# Mutating a minibinder against dihydrofolate reductase

The target is dihydrofolate reductase from Bacillota, or possibly one domain of it: MEAIVAVYSDWGIGSGGTQPVVLKADRAHFKELTDGAAVIVGRKTLGDFPGGRPLKGRHNIVVTRQDIEVAGAQVAHSTGEALALAAEYERCLVIGGASVYRQFMPYLDTVHVTKIDLTPQSDSYFENLDSSPDWDRIDEECWQSEGDIRYCFVTYKRRA

The starting binder has 64 residues: QTFLEKFKRVLEVLRKEYPNDKEFRKAIKKVEKLNKDAYKSAKKRKKYRKAIKKLFKLKDKAKQ

Computed backbone of the complex, before any changes:
Amino acid sequence: MEAIVAVYSDWGIGSGGTQPVVLKADRAHFKELTDGAAVIVGRKTLGDFPGGRPLKGRHNIVVTRQDIEVAGAQVAHSTGEALALAAEYERCLVIGGASVYRQFMPYLDTVHVTKIDLTPQSDSYFENLDSSPDWDRIDEECWQSEGDIRYCFVTYKRRA
Amino acid sequence: QTFLEKFKRVLEVLRKEYPNDKEFRKAIKKVEKLNKDAYKSAKKRKKYRKAIKKLFKLKDKAKQ
Repeated sequence: MEAIVAVYSDWGIGSGGTQPVVLKADRAHFKELTDGAAVIVGRKTLGDFPGGRPLKGRHNIVVTRQDIEVAGAQVAHSTGEALALAAEYERCLVIGGASVYRQFMPYLDTVHVTKIDLTPQSDSYFENLDSSPDWDRIDEECWQSEGDIRYCFVTYKRRA
Repeated sequence: QTFLEKFKRVLEVLRKEYPNDKEFRKAIKKVEKLNKDAYKSAKKRKKYRKAIKKLFKLKDKAKQ
């Protein structure tokens, strides 16, 4: 399975359920990689989307323990339910937040990482794949800038 | 082909977690068999989804 994540220099992914930095290039990259796919997302992270609504052009699978309905999305109450729903679609990516990344980490074999060369305060983190013996960097675009912010797109593959 | 690669790691993890469990081995084999044909029709995808759901029900039961 795949995941997509934007991380800061310390592998931070946000604070209080929000991302303090938004890059146009990262938004475009995210849309390109997720467009037409199933996306597995936590309820808190979905709440941070524009209007608190599911992402258009994707099949949203919301992971929550609550017995709720989410207009425009499918709801899963376990990792197994989410995977069963994702089985209907050709592509599936885990898109966060921290708890959902952690729950699905054992099942991931590819992670698309946007590295942002800043270190704002974070209360949530993604596993540092550069220090992991289980992950290889298989593709890395050159470092780019958007204003004063440097960023890079990096793909990691789990070692066999 | 996409269906096969999407869940390859999932099945690998479960096989390692329950290496000698006959129910898990049977459920994994069924998912692997159905995975080959899942892209061909909605009916075959439904069978595949059902097999995945059964496999994860076994995992949830084993954790209790």

The site centres on a target helix bearing Gly80, Leu83, Ala84, Ala86, Ala87 and Glu88, flanked by Met1, Tyr89, Glu90, Pro106, Tyr107 and Arg158. The binder meets it with helices 1 and 3. Each step mutates the current lead, the best design so far, and is judged against it. All structures and outcomes are computed predictions, not experimental measurements.

1. Can Lys6Asp/Val13Leu/Arg49Val be regarded as beneficial for engaging the target? No, it is predicted to be highly detrimental. In the starting binder, Lys6 hydrogen-bonds to the backbone of target Ala86 and Tyr89, Val13 rests on target Tyr107, and Arg49 lies against target Ala84 and Glu88. The variant cannot be placed reliably, so its contacts are unknown, and the three effects cannot be separated.

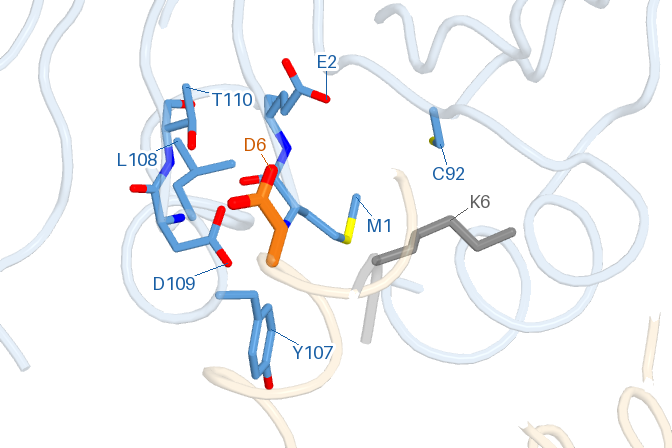
Lys6Asp is overlaid on the earlier pose, with the old side chain gray, the new one orange, and target residues including Met1, Cys92 and Asp109 blue. In every panel, a dashed line is a polar contact in that particular model; some don't hold up in repeat predictions, and the text doesn't count them.

2. Does the Thr2Gly/Lys6His/Phe56Ile variant hold onto the target as well as before? No, it is predicted to hold on less well. Binder His6 keeps the lysine's hydrogen bonds, though probably not its charge, and position 2 still only grazes target Glu90. Binder Ile56 touches target Ala84 in place of Leu83, and binder Phe7, Arg45 and Arg49 each lose some contact.

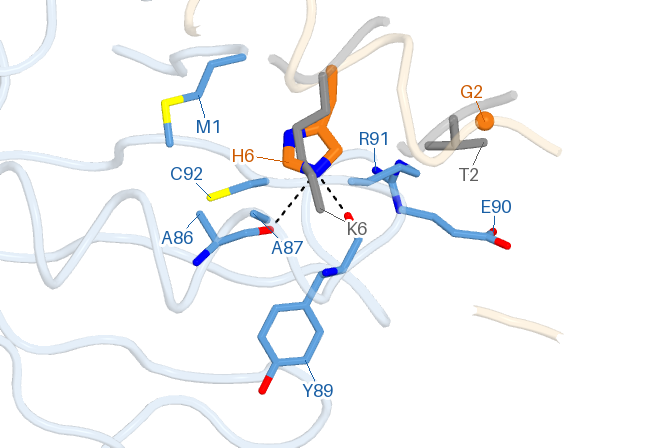
Lys6His and Thr2Gly are shown with target Met1, Ala86, Tyr89 and Glu90.

3. Could Arg9Trp/Val10Met/Arg49Asn boost affinity for the target? No, a sharp reduction is expected. On binder helix 1, Arg9 hydrogen-bonds to the backbone of target Pro106, and Val10 sits against target Leu83 and Tyr107. Larger side chains may fit poorly here, but binder Arg49 changes too, and no dependable pose emerges to settle the cause.

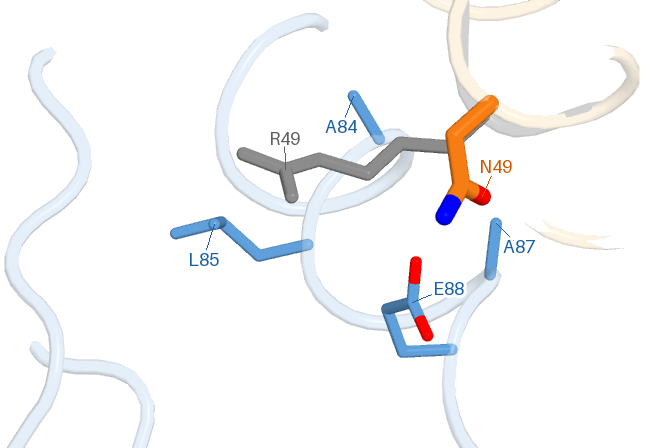
Arg49Asn is overlaid on the earlier pose beside target Ala84, Ala87 and Glu88.

4. Does Arg9Tyr/Val10Trp/Ile52Lys enhance binding? No, it greatly reduces predicted binding. Binder Val10 and Ile52 both touch target Leu83, from helices 1 and 3 respectively. A bulky ring and a charged group plausibly suit this nonpolar patch badly, although the variant's placement is too uncertain to confirm it.

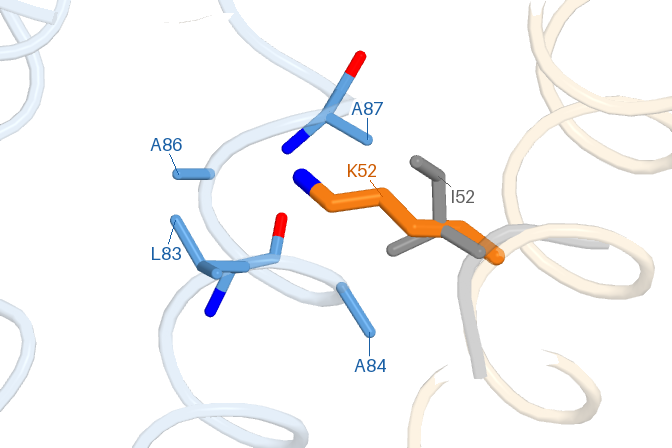
Ile52Lys is overlaid on the earlier pose beside target Leu83, Ala84, Ala86 and Ala87.

5. Is Lys6Glu positive, negative or null for affinity? Strongly negative, by prediction. This mutation alone leaves the binder without a reliable pose. Binder Lys6 donates hydrogen bonds to target Ala86 and Tyr89 near the end of the target helix, where exposed backbone carbonyls tend to favor positive charge. Glutamate has the opposite charge and its side chain cannot donate those bonds, which probably explains the loss.

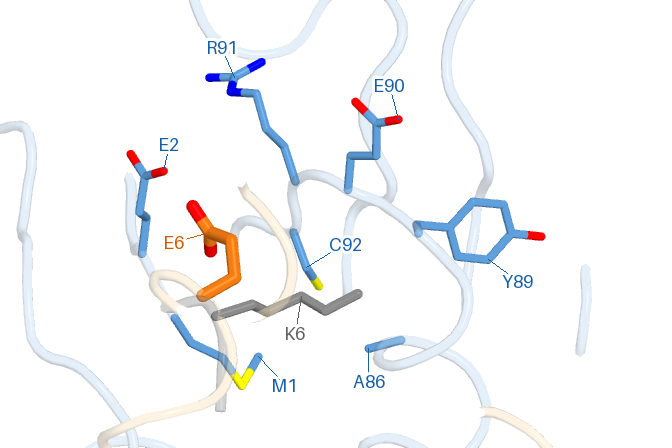
Lys6Glu is shown with target Met1, Ala86, Tyr89 and Glu90.

6. Can Glu5Asn/Phe7Met/Ile52Met be considered beneficial? No, it is computed to be detrimental. Binder Phe7 spans target Met1, Leu83, Ala86 and Ala87, and binder Ile52 covers target Leu83 and Ala84, whereas each new methionine reaches only target Ala87. Binder position 5 stays at the fringe, so thinner nonpolar packing is the likelier cause.

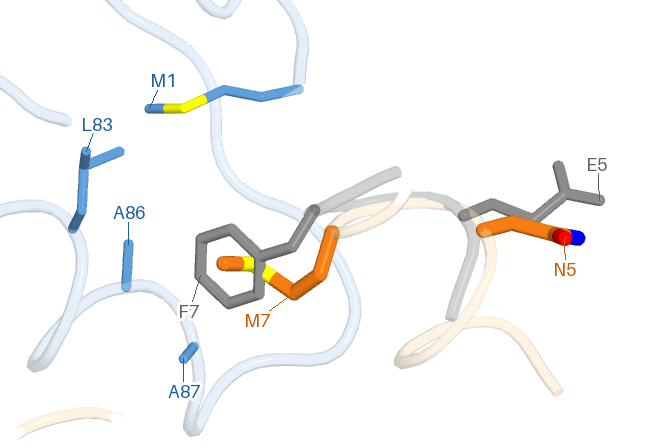
Phe7Met and Glu5Asn are shown with target Met1, Leu83, Ala86 and Ala87.

7. Does the Phe3Tyr/Glu32Asp/Arg49Ile variant hold on as well as before? Yes, and it is predicted to hold on better. Binder Tyr3 stays against target Tyr89 and Glu90 but leaves Glu88, while binder position 32 has no steady contact. Binder Ile49 rests on target Ala87 and Glu88, and binder Lys53 gains a salt bridge to that glutamate. These contacts may outweigh packing lost by binder Arg45, Tyr48 and Ile52, though no single mutation can be credited. All three are carried forward in the current lead.

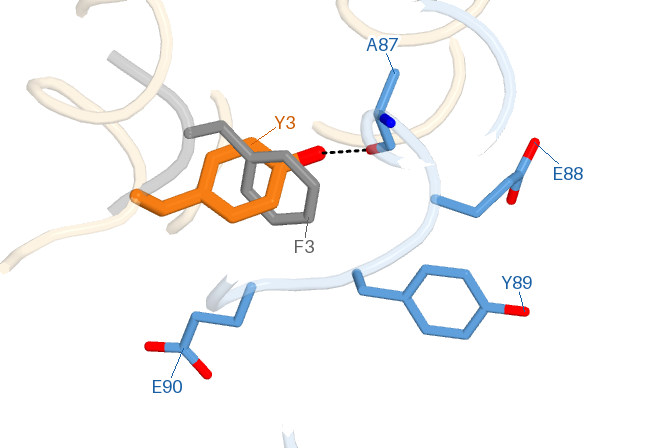
Phe3Tyr is shown with target Ala87, Glu88, Tyr89 and Glu90.

8. Could Lys6Glu boost the affinity of this new lead? No, it is expected to reduce binding severely. Binder Lys6 makes the same backbone hydrogen bonds as in the starting design, and glutamate again leaves no trustworthy pose. The mutations of step 7 do not appear to loosen the preference here.

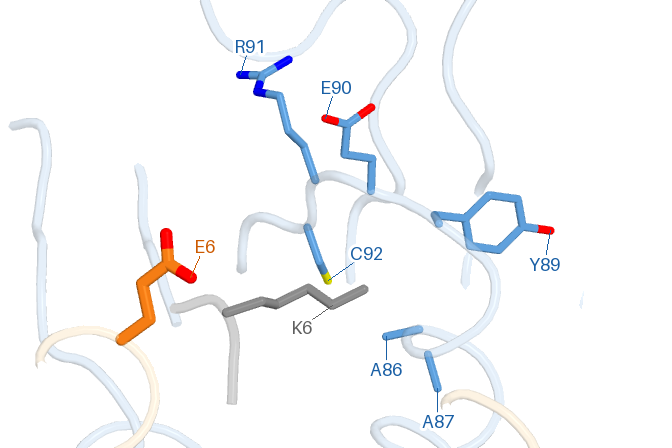
Lys6Glu is overlaid on the earlier pose beside target Ala86, Tyr89 and Glu90.

9. Does Phe7Val/Arg9Trp/Lys53Leu enhance binding? No, modelled binding falls steeply. The binder gives up the broad ring of Phe7, the Arg9 side chain that bonds to target Pro106, and the Lys53 charge that pairs with target Glu88. Any of these could matter, and the replacements cannot be located with confidence.

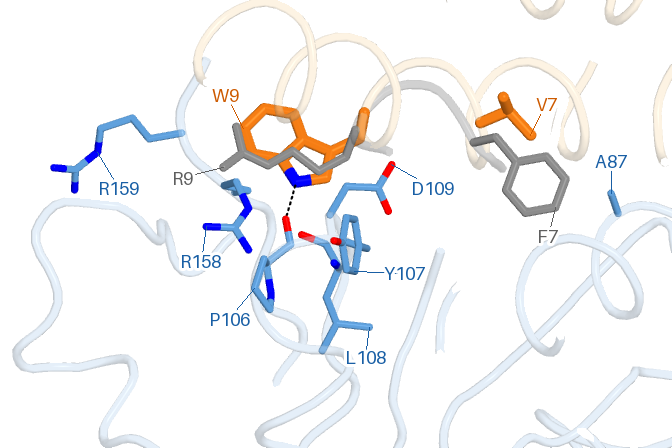
Arg9Trp and Phe7Val are shown with target Ala87, Pro106, Tyr107 and Arg158.

10. Is Lys6Phe/Arg9Asp/Lys59Arg positive, negative or null for affinity? Strongly negative, according to the prediction. Binder Arg9 lies near the like charge of target Arg158, so aspartate might seem attractive. Yet neither aspartate nor phenylalanine can supply the side-chain hydrogen bonds that binder Arg9 and Lys6 donate to the target backbone. With no credible pose, the effect at binder position 59, beside target Tyr107, is unknown.

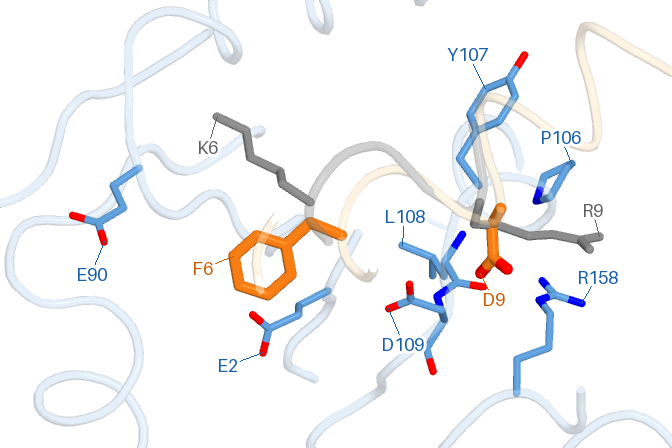
Lys6Phe and Arg9Asp are overlaid on the earlier pose near target Glu90, Pro106, Asp109 and Arg158.

11. Can Gln1Asn/Lys6Trp/Phe56Trp be regarded as beneficial? No, it is predicted to be very detrimental. Binder Trp6 spreads over target Met1, Leu83 and Ala86, exactly the residues that binder Phe7 loses, suggesting that one ring displaces the other. Binder Trp56 lacks the earlier contact with target Ala84, and position 1 has no steady contact either way. New contacts can come at a neighbor's expense.

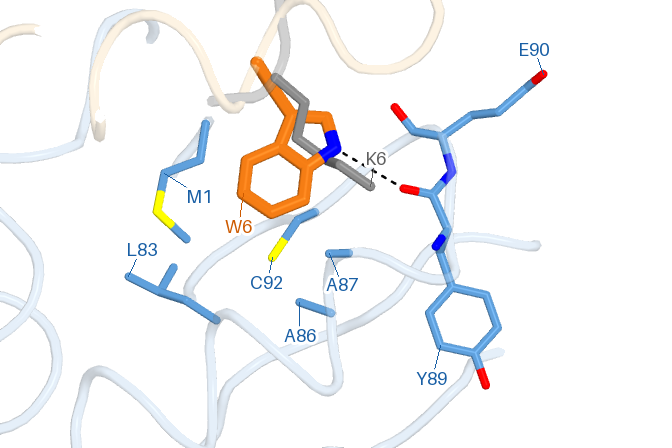
Lys6Trp is shown with target Met1, Leu83, Ala86, Ala87 and Cys92.

12. Does the Phe7Ser/Val13Met/Asp60Ser variant hold on as well as before? No, its predicted hold is far weaker. In the current lead, binder Asp60 hydrogen-bonds to target Ser78 and the backbone of Gly80 and Glu81, at the start of the helix, where negative charge is generally welcome. Serine offers neither that charge nor the nonpolar surface of binder Phe7. Both losses may contribute, but no reliable pose is available to check.

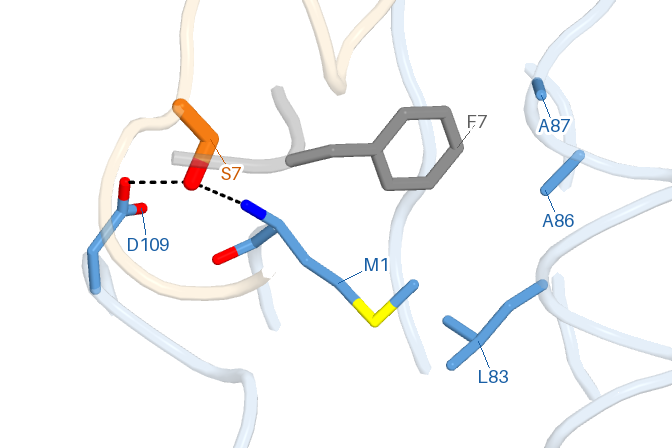
Phe7Ser is shown with target Met1, Leu83, Ala86 and Ala87.

13. Could Lys59Met boost affinity for the target? Yes, a large boost is predicted. On binder helix 3, Lys59 hydrogen-bonds to target Thr79 and Tyr107. Methionine gives up those bonds, stays against target Tyr107 and adds contact with target Leu83. The likely benefit is covering a nonpolar patch without the cost of partly burying a charge. Met59 is carried forward in the current lead.

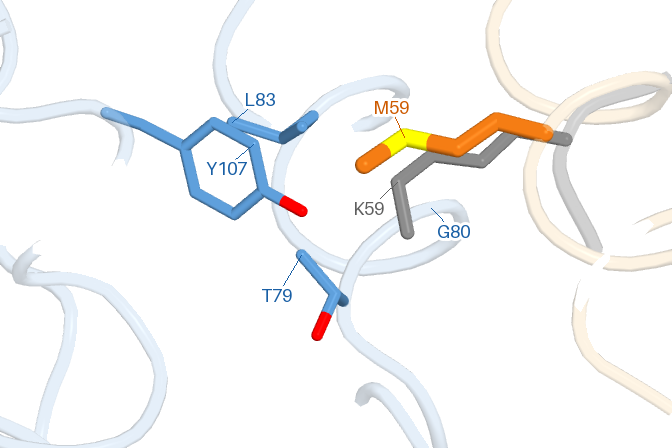
Lys59Met is shown with target Thr79, Gly80, Leu83 and Tyr107.

14. Does Phe56Ile enhance binding? No, it reduces predicted binding. Isoleucine touches target Gly80, Leu83 and Ala84 just as phenylalanine does, so the local contacts do not explain the drop. Farther off, binder Phe7 and Val10 lose target Met1, and Phe7 also loses target Ala86, while binder Gln1 gains contacts. The smaller, branched side chain may change how the whole binder sits.

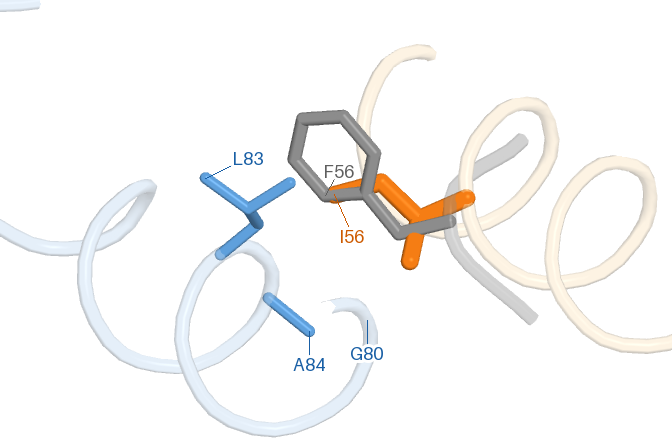
Phe56Ile is shown with target Gly80, Leu83 and Ala84.

15. Is Glu5Lys/Lys8Asp/Phe56Ile positive, negative or null for affinity? Negative, as computed. The charge reversals fall at binder position 5, which only brushes target Asp109, and position 8, which has no steady contact. Binder Phe7 and Val10 again lose target Met1, and binder Met59 loses target Leu83. Given step 14, Phe56Ile could account for the decline.

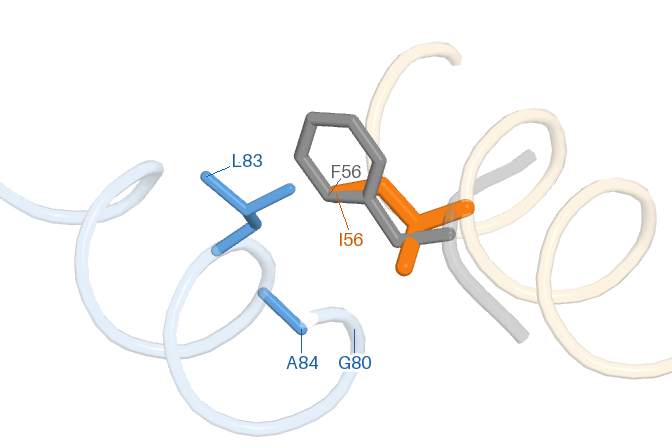
Phe56Ile appears beside target Gly80, Leu83 and Ala84.

16. Can Lys63Arg be regarded as beneficial? No, it is predicted to be essentially inconsequential. Near the end of binder helix 3, either side chain hydrogen-bonds to target Tyr107. Both are long, positive donors, which may make them interchangeable here. The current lead keeps lysine.

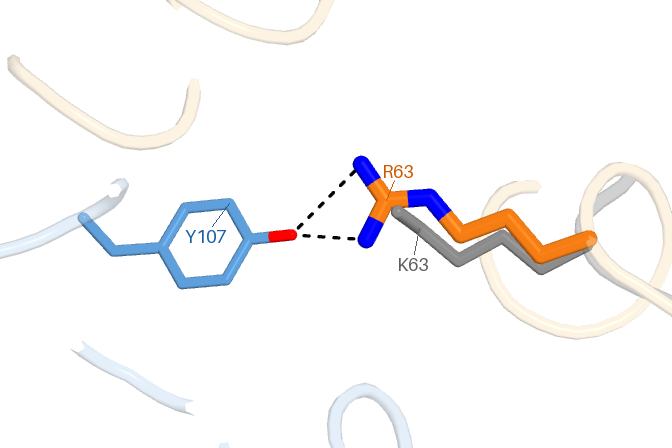
Lys63Arg is shown with target Tyr107.

17. Does the Lys33Arg variant hold on as well as before? Yes, about as well, by prediction. Position 33 lies on binder helix 2, where neither residue makes steady contact with the target, and the charge is preserved. The mutation is not kept.

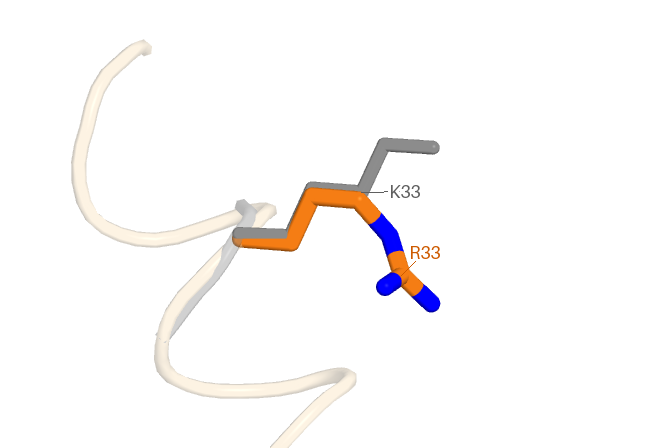
Lys33Arg is shown with no target residue close enough to draw.

18. Could Glu5Lys/Lys6Glu/Phe56Ile boost affinity? No, a large loss is expected. Binder Glu6 keeps the backbone-to-backbone bond with target Met1 but trades the bonds to target Ala86 and Tyr89 for one to Cys92, and lies near the like charge of target Glu2. Binder Lys5 remains peripheral, and the packing losses of step 14 recur. Repulsion and lost hydrogen bonds plausibly add to the cost of Phe56Ile.

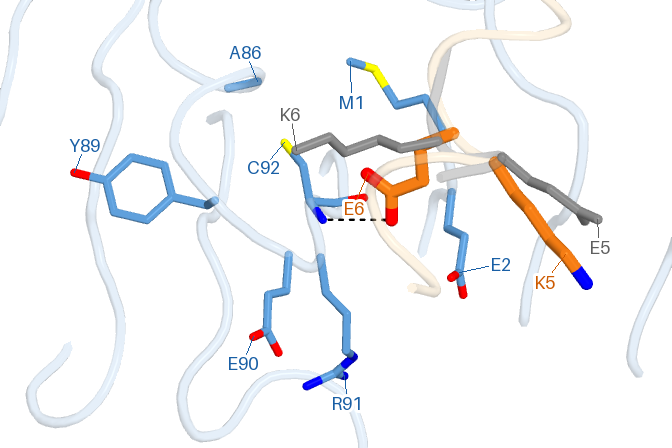
Lys6Glu and Glu5Lys are shown with target Met1, Glu2, Arg91 and Cys92.

19. Does Thr2Gly/Tyr3Phe/Phe56Ile enhance binding? No, it reduces modelled binding. Binder Phe3 gains a backbone hydrogen bond with target Glu90 but loses target Tyr89, while binder Gly2 remains marginal. Binder Phe7 and Val10 lose the same contacts as with Phe56Ile alone, so this step does not establish whether the tyrosine matters.

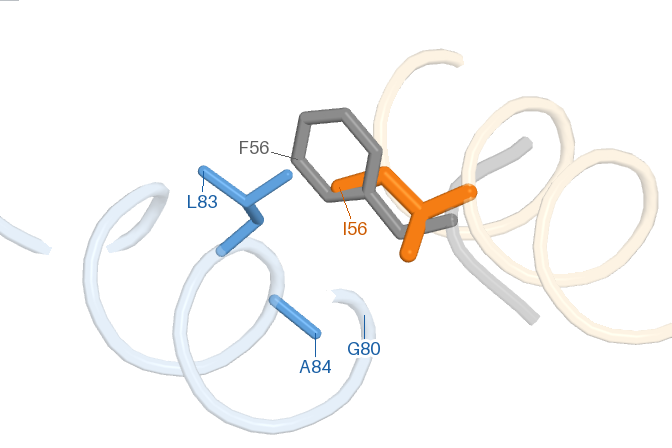
Phe56Ile is drawn against target Gly80, Leu83 and Ala84.

The best design comes from step 13, carries Phe3Tyr/Glu32Asp/Arg49Ile/Lys59Met, and is predicted to bind far better than the start, with a confidently modelled interface: QTYLEKFKRVLEVLRKEYPNDKEFRKAIKKVDKLNKDAYKSAKKRKKYIKAIKKLFKLMDKAKQ

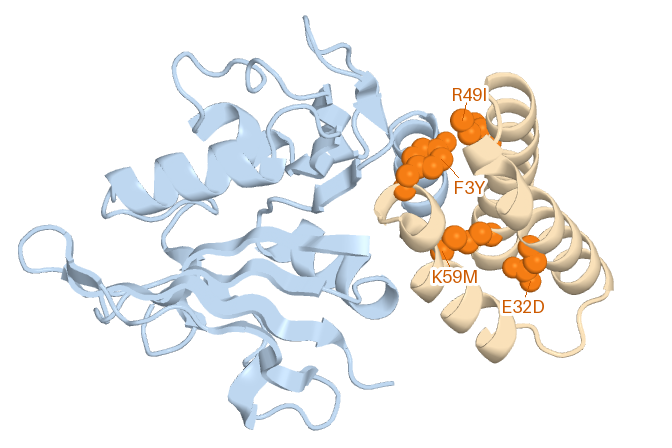
The final complex shows the target in pale blue and the binder in pale orange, with the side chains changed by Phe3Tyr/Glu32Asp/Arg49Ile/Lys59Met as orange spheres.

The predictions favor a binder that covers the nonpolar surface around target Leu83 and Tyr107 and matches the ends of the target helix with suitable charges. Single mutations give the firmest guidance on the binder: methionine over lysine at 59, phenylalanine over isoleucine at 56, and lysine over glutamate at 6, facing the backbone of target Ala86 and Tyr89.

Less directly, they favor an aromatic Phe7 and compact Val10 and Val13 on binder helix 1, with Arg9 donating a hydrogen bond to target Pro106. On helix 3, binder Lys53 pairs with target Glu88, binder Asp60 meets the start of the target helix, and position 63 accepts lysine or arginine. Binder Tyr3 and Ile49 are supported only as a group with Asp32.

The clearest things to avoid in the binder are negative charge at 6 and isoleucine at 56. Large rings at 6, 9 or 10 and small side chains at 7 are also predicted to fare badly, though they appear only alongside other mutations.